The target is the quinol monooxygenase YgiN from Microbacterium, or possibly one domain of it, and the binder is a 121-residue nanobody.

Target sequence: MIRTILTFDVPLDRIDSILDAYEREDILQRSMDEAGGVAADISVATDGSGRVLVTALWPDEAAYQRWVDNPFRAESNGRLGELMNGVVGVGQTFRVMSGAEG

Starting nanobody: QVQLVESGGGLVQAGGSLRLSCAASGFTFGIKVLAWYRQAPGKEREWVAAISRSTGDTRYADSVKGRFTISRDNAKNTVYLQMNSLKPEDTAVYYCNVIVQIRPPDDVDYWGQGTQVTVSA

The two are predicted to dock like this:
Amino acid sequence: MIRTILTFDVPLDRIDSILDAYEREDILQRSMDEAGGVAADISVATDGSGRVLVTALWPDEAAYQRWVDNPFRAESNGRLGELMNGVVGVGQTFRVMSGAEG
Amino acid sequence: QVQLVESGGGLVQAGGSLRLSCAASGFTFGIKVLAWYRQAPGKEREWVAAISRSTGDTRYADSVKGRFTISRDNAKNTVYLQMNSLKPEDTAVYYCNVIVQIRPPDDVDYWGQGTQVTVSA
């Protein structure tokens, strides 16, 4: 499995609008459906910094690549792209080696 | 240094055709998706069409499906929009944009000046 991480820092007054854009566009679920992803979530840092974390799990690199190349990214980027103006995101990918469930 | 230059707009009668072009340059990371958006006076910018650089897969907004065709020239990092059967409601400034893989910390949205399309009744 492959885990992808996107982090970005947004002004505190835009966080709710960004979360709303993700929900209204159903971005997390549609990205999983379009590319055969396993799971995704969006989280906000608890320290009040405005840091947002988006994670996703993919069965393999090919599934992640199908998302990266998917033209749906442009469709969902309309309102979200405006809200993200001036925001810099950092993306990382990891191979999952082991895990546990509680 | 990142530049997006739209061209090909103009005045056309309803039912006519136009072909828009957009050249993208200055990107240090690979372009993955190329897209067209439009904005009419007093309205929000809306997505029109998108194409995957690598696969050629396309998507279209319902309002343009069957009338507009997006294409690309990967060697030139250029995206095109063939607009047929134009209607007055297609009147807008048309913008292109590109989507890269999410890795660079300096990924900033760039919009050019756009190209005006005016469709007269």
């Amino acid at each position: 499995m492959i885990r992808t991480i996107l982090t970005f820092d947004v002004p505190l007054d835009r966080i709710d609008s960004i979360l709303d854009a993700y929900e209204r566009e159903d971005i997390l679920q549609r990205s999983m459906d379009e590319a055969g992803g396993v799971a995704a979530d969006i989280s906000v840092a608890t320290d009040g910094s405005g840091r947002v974390l988006v994670t996703a799990l993919w069965p393999d690199e090919a599934a992640y690549q199908r998302w990266v190349d998917n033209p749906f990214r442009a469709e969902s980027n309309g309102r979200l792209g405006e809200l993200m103006n001036g925001v810099v995101g950092v993306g990382q990918t990891f191979r999952v080696m082991s895990g546990a469930e509680g | 240094q990142v530049q997006l230059v739209e061209s090909g707009g103009g005045l056309v009668q309803a039912g006519g055709s136009l072909r828009l072009s957009c050249a993208a340059s200055g990107f240090t990371f690979g372009i993955k998706v190329l897209a067209w958006y439009r904005q009419a006076p007093g309205k929000e910018r809306e997505w029109v069409a998108a194409i995957s650089r690598s696969t050629g897969d396309t998507r279209y907004a319902d309002s343009v499906k069957g009338r507009f065709t997006i294409s690309r020239d990967n060697a030139k990092n250029t995206v095109y929009l063939q607009m047929n059967s134009l209607k007055p409601e297609d009147t807008a400034v048309y913008y292109c944009n590109v989507i890269v893989q999410i890795r660079p910390p300096d990924d900033v949205d760039y919009w050019g000046q756009g190209t005006q399309v005016t469709v007269s009744a």

The site centers on target residues V68 to G78, a largely helical stretch, and extends toward neighboring strands. At the start, the nanobody's V33, A50, D57 and R59 surround target P71, and R59 forms salt bridges with target E34 and E75. In CDR3, I99 lies against target R73 and A74, and I102 reaches target L6. Numbering runs sequentially along each chain, not by an antibody scheme, and every swap is in the nanobody.

All structures and changes in binding described here are computed, not measured. Each variant is built on and compared with the working design, the best one so far.

V33T+D109W gives a large predicted loss. T33 in CDR1 still meets target P71, while W109 in CDR3 rests on target G81, which the aspartate only grazed. The pose shifts, and the backbone hydrogen bond from V100 to target R73 disappears. Either the more polar threonine or the bulky tryptophan could be responsible.

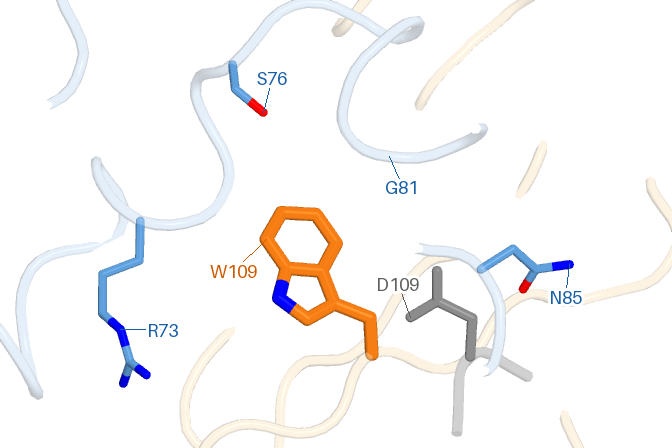
D109W near target R73, S76, G81 and N85, with the old side chain gray, the new one orange and target residues blue. The close-ups each come from a single predicted structure, whose polar contacts are dashed; the text counts only contacts that most of the models share.

V33I+V100Y brings a predicted gain. Where valine touched only target P71, the longer I33 also covers D69 and N70, and Y100 keeps the backbone hydrogen bond to target R73. CDR3 also picks up contacts with target M84 and V88. Better filling around P71 is a plausible cause, though neither swap is tested alone. Both enter the working design.

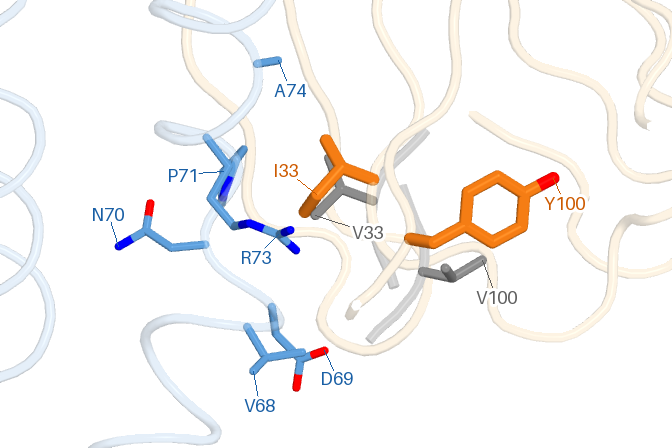
V33I+V100Y beside target V68, D69, N70, P71, R73 and A74.

With K32V+R59Y, the predicted loss is large, and the nanobody can no longer be placed reliably. K32 had lain against target V68, while R59 in CDR2 had covered target P71 and F72 and paired with E34 and E75. A neutral tyrosine cannot make those salt bridges, but the blame may be shared.

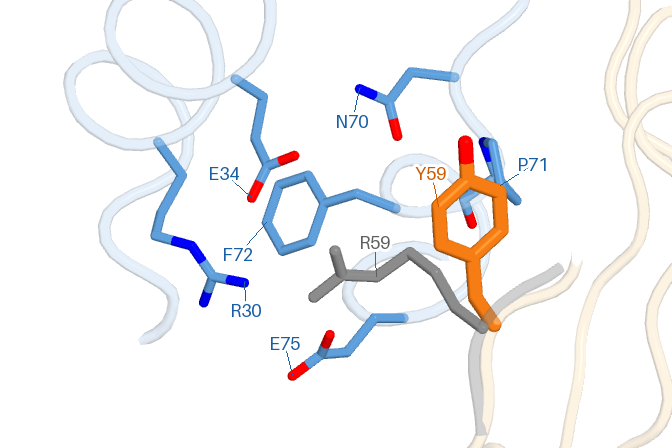
R59Y laid onto the earlier pose, near target R30, E34, P71, F72 and E75.

D109N leaves predicted binding essentially unchanged. D109 had a backbone hydrogen bond to target N85, which the asparagine merely brushes, and P105 lets go of target V88. The negative charge seems dispensable here, but the working design stays as it is.

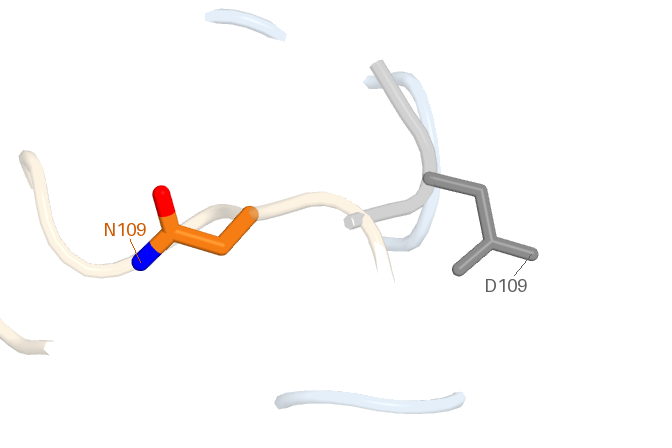
D109N with the old binder laid onto the new pose, and no target residue close enough to draw.

A large predicted loss follows I33H+D107T, which yields no dependable pose. I33 had fitted against target D69, N70 and P71, whereas D107 only skimmed target G86. A polar ring may suit that snug spot poorly, although the CDR3 swap cannot be ruled out.

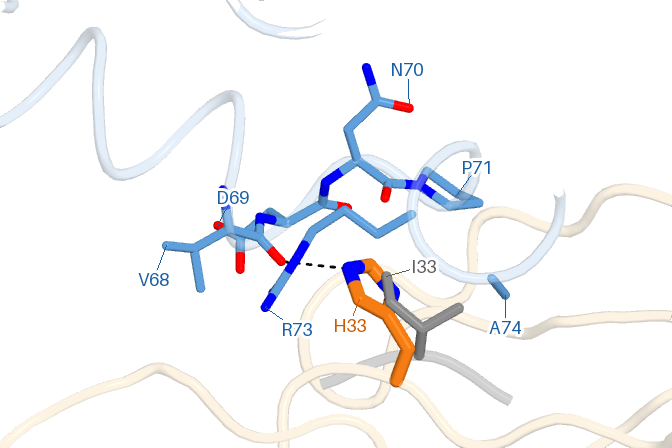
I33H among target V68, D69, N70, P71, R73 and A74.

R59A+R103K produces a large predicted loss, with the nanobody's placement uncertain. Alanine has neither the charge nor the reach that R59 brought to target E34 and E75. R103 had leaned on target M84 and hydrogen-bonded to its backbone, so both swaps disturb residues with real contacts.

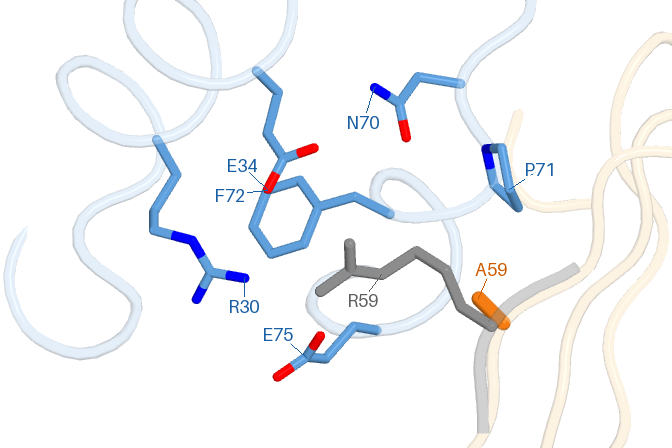
R59A laid onto the earlier pose, near target R30, E34, P71, F72 and E75.

S52T+Y110V results in a predicted loss. T52 keeps the serine's hydrogen bond to the backbone of target D69 and presses against that residue, but S54 loses its own bond to D69 and D57 leaves target P71. The added methyl may crowd CDR2. Position 110 has no steady target contact as either residue, though an indirect effect is possible.

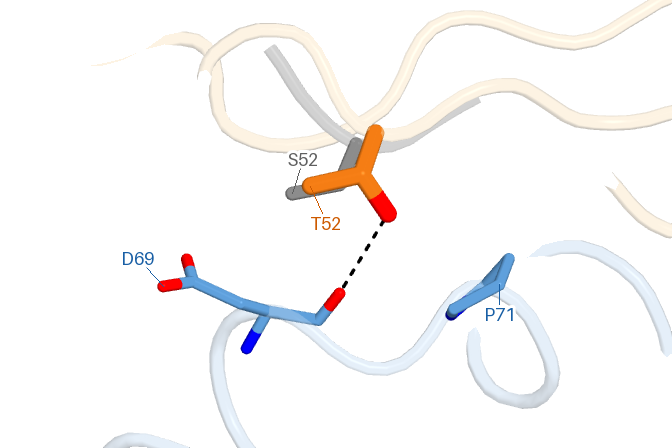
S52T next to target D69 and P71.

For P105N+D109N, the result is a large predicted gain. The proline had rested on target V88; in a shifted pose, N105 hydrogen-bonds to target Y64 and lies against G91. D106 gains a hydrogen bond to the backbone of target G91, I102 takes over V88, and framework R45 meets target E82, while Y100 gives up its bond to target R73. N109 makes only glancing contact.

Since D109N alone made no difference on the same background, P105N is the likely driver. Replacing proline frees the backbone and adds a polar amide, which may let CDR3 settle along the target strand. Both swaps are carried forward.

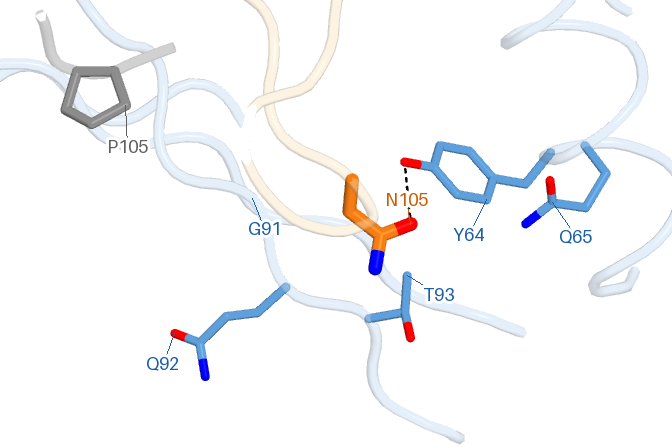
P105N with the old binder laid onto the new pose, near target Y64, Q65, G91, Q92 and T93.

I51Y+P104L comes with a large predicted loss. Y51 lacks even the isoleucine's faint contact with target P71. L104 reaches target V90, where proline had only grazed G91, but the hydrogen bonds from N105 to target Y64 and from D106 to target G91 both vanish. The new hydrophobic contact may come at the expense of the loop's shape.

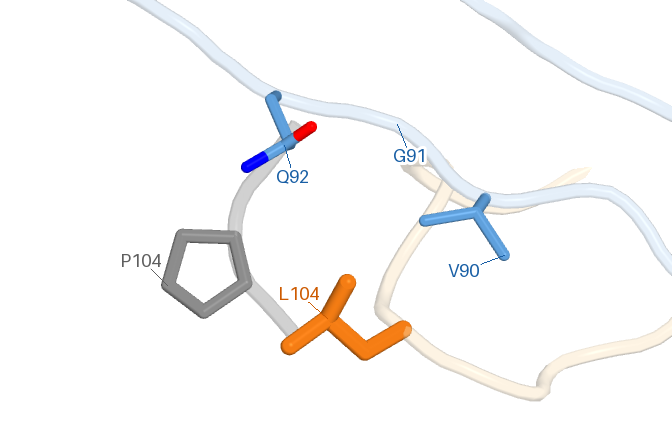
P104L with the old binder laid onto the new pose, near target V90, G91 and Q92.

I99L yields a predicted gain. The leucine stays against target R73 but no longer contacts A74, and N109 now settles on target G81. These small differences do not clearly explain the result; moving the side chain's branch away from the backbone may ease the base of CDR3. L99 joins the working design.

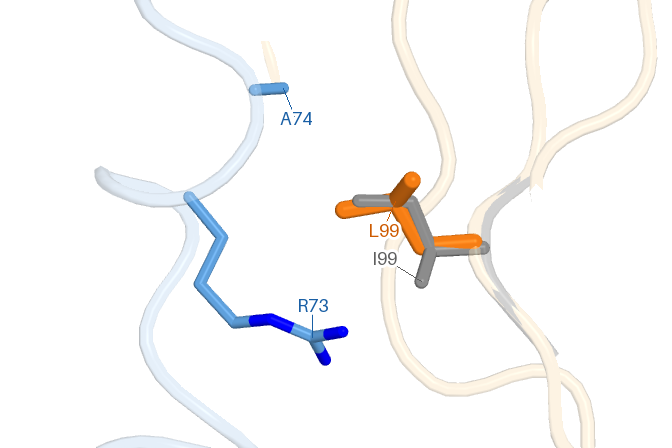
I99L beside target R73 and A74.

I33V+A35Y leads to a large predicted loss and leaves the pose unresolved. Valine shortens the side chain that covered target D69, N70 and P71, and tyrosine puts a large ring where A35 just reached target A74. Crowding is a reasonable guess, since earlier designs docked with valine at 33.

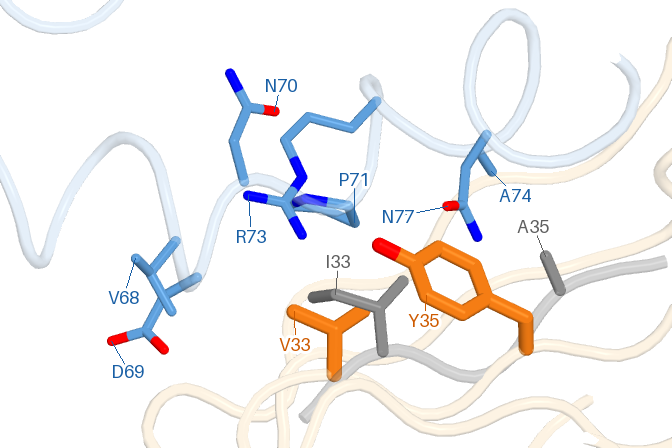
I33V+A35Y near target V68, D69, N70, P71, R73, A74 and N77.

Y110H causes a large predicted loss. The tyrosine had no steady target contact, and histidine only brushes target N85. Yet I102 leaves target V88, and N105 loses target Y64 and G91, even as Y100 regains its bond to target R73. Y110 probably supports the conformation of CDR3, which would also fit the loss with S52T+Y110V.

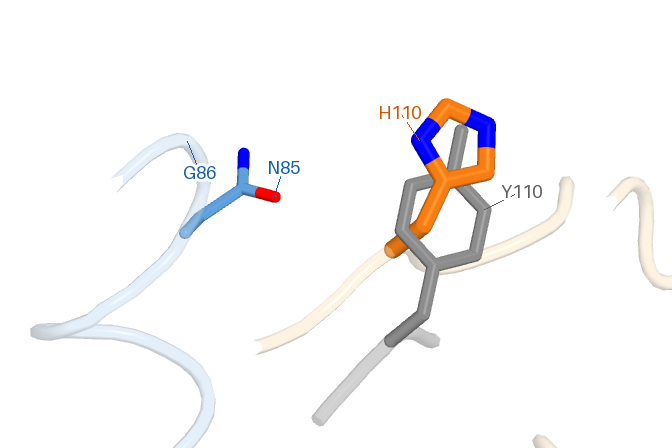
Y110H near target N85 and G86.

The predicted loss from R59Y+D107E is large. Y59 still covers target P71 and F72, but offers E75 a hydrogen bond in place of a salt bridge. E107 keeps the aspartate's salt bridge to target R73 and its backbone pairing with target G89, while losing contact with target L6. Similar contacts may not be enough, though the cost cannot be divided between the swaps.

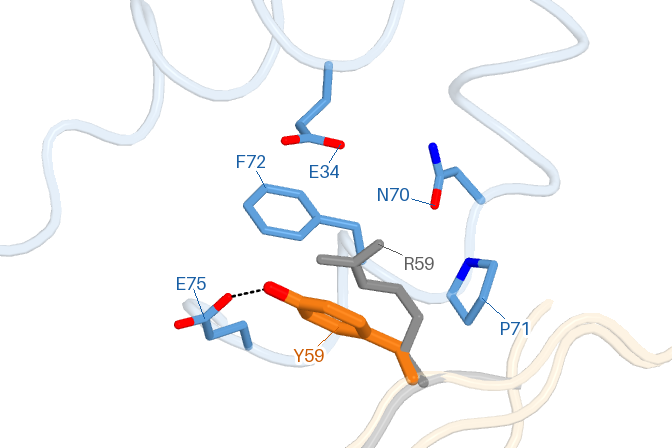
R59Y facing target E34, N70, P71, F72 and E75.

N105I+D106S shows a large predicted loss. The hydrogen bonds to target Y64 and the G91 backbone are gone, and both new side chains only skim the strand. I102 also leaves target V88, and D107 loses target L6 and its salt bridge to R73. These polar anchors seem to hold the surrounding loop in place.

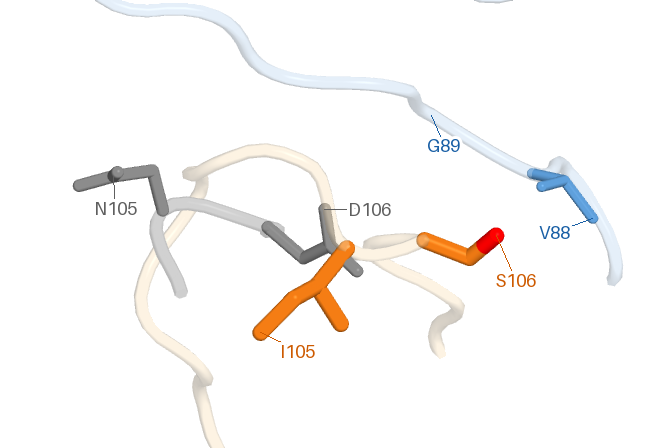
N105I+D106S with the old binder laid onto the new pose, near target V88 and G89.

With I33V+N105Y comes a large predicted loss. V33 retains target P71 but not D69 or N70. Y105 finds no steady contact where asparagine had held target Y64 and G91, and D107 loses its backbone pairing with target G89. Tyrosine can form hydrogen bonds too, but may be too large for this place.

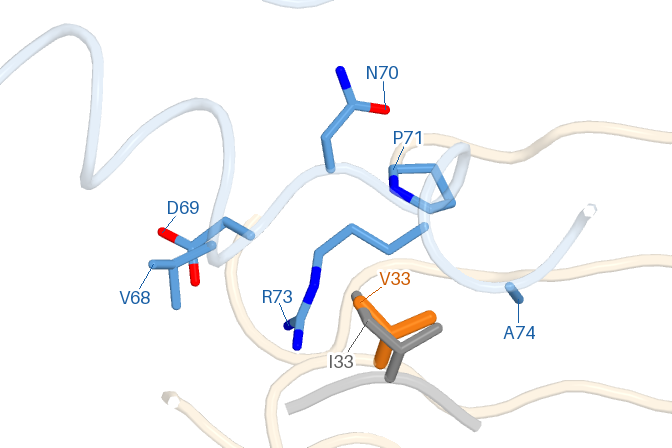
I33V beside target V68, D69, N70, P71, R73 and A74.

I102V+D106I incurs a large predicted loss. The shorter V102 no longer reaches target V88, and I106 has no polar side chain to bond with the backbone of target G91. D107 slips off target L6, and N109 trades target G81 for a hydrogen bond to N77. Either swap could loosen the loop.

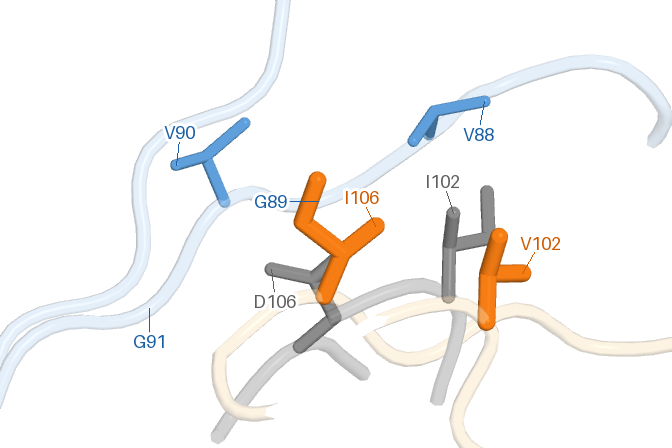
I102V+D106I along target V88, G89, V90 and G91.

R59Y on its own gives a large predicted loss, with no trustworthy pose. The arginine had lain across target P71 and F72 and paired with E75. This swap is therefore enough to do the damage, and together with the other variants at 59 it suggests that this acidic patch calls for a long, positive side chain.

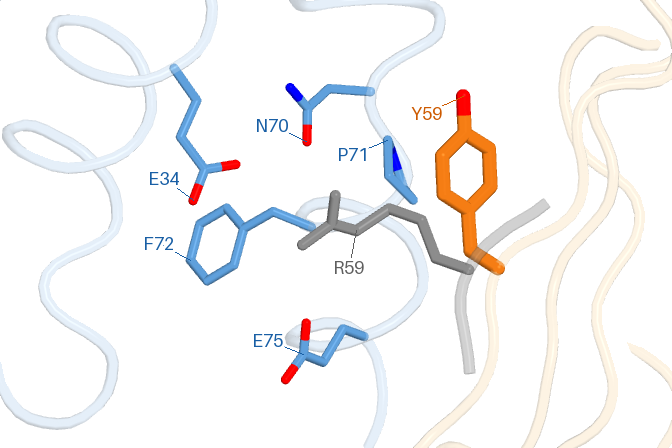
R59Y near target E34, N70, P71, F72 and E75.

I51M+R103K registers a large predicted loss. Both positions touch the target only lightly before and after, 51 at target P71 and 103 around target V90. Nevertheless, I102 leaves target V88 and N105 loses target Y64 and G91. The swapped residues' own contacts do not explain this, so an effect on loop shape is possible.

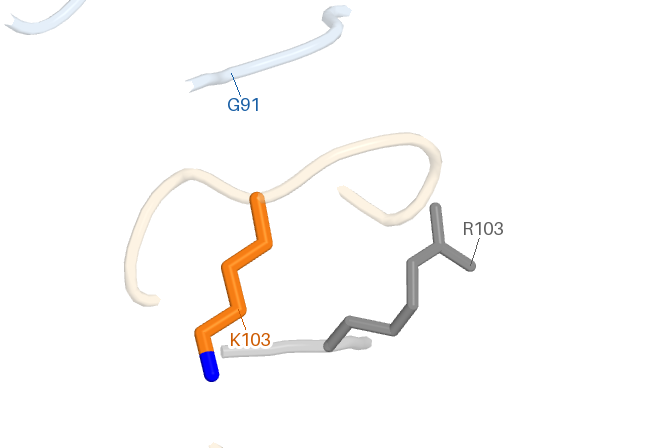
R103K with the old binder laid onto the new pose, near target G91.

The best design overall carries V33I+I99L+V100Y+P105N+D109N. It represents a large predicted gain over the start, and its modelled interface is confident.

Final nanobody: QVQLVESGGGLVQAGGSLRLSCAASGFTFGIKILAWYRQAPGKEREWVAAISRSTGDTRYADSVKGRFTISRDNAKNTVYLQMNSLKPEDTAVYYCNVLYQIRPNDDVNYWGQGTQVTVSA

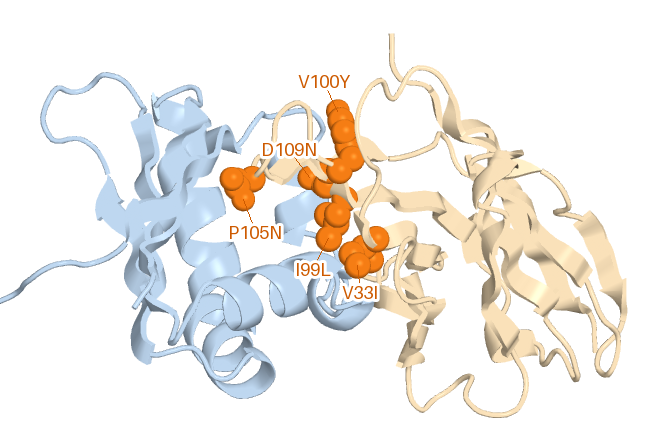
The whole final complex, with the target pale blue, the binder pale orange and side chains that differ from the start as orange spheres.

Against this target, the predictions favor a close fit around its P71, with aliphatic I33 on one side and positively charged R59 reaching target E75. Small serines at 52 and 54 hydrogen-bond to target D69, and leucine is preferred over isoleucine at 99, beside target R73. The framework contributes too, with Y37 and W47 at target A74, and E44 and R45 pairing with target R24 and E82.

Along the target strand, the predictions favor a compact polar N105 for target Y64, D106 for the G91 backbone, D107 for R73 and G89, and hydrophobic I102 for V88. They argue against removing the charge at 59 or replacing Y110, despite its lack of direct contact. Evidence from paired swaps also cautions against bulk at 35, 52 or 109, hydrophobic residues at 105 or 106, and changes at 103 or 104 that may reshape CDR3.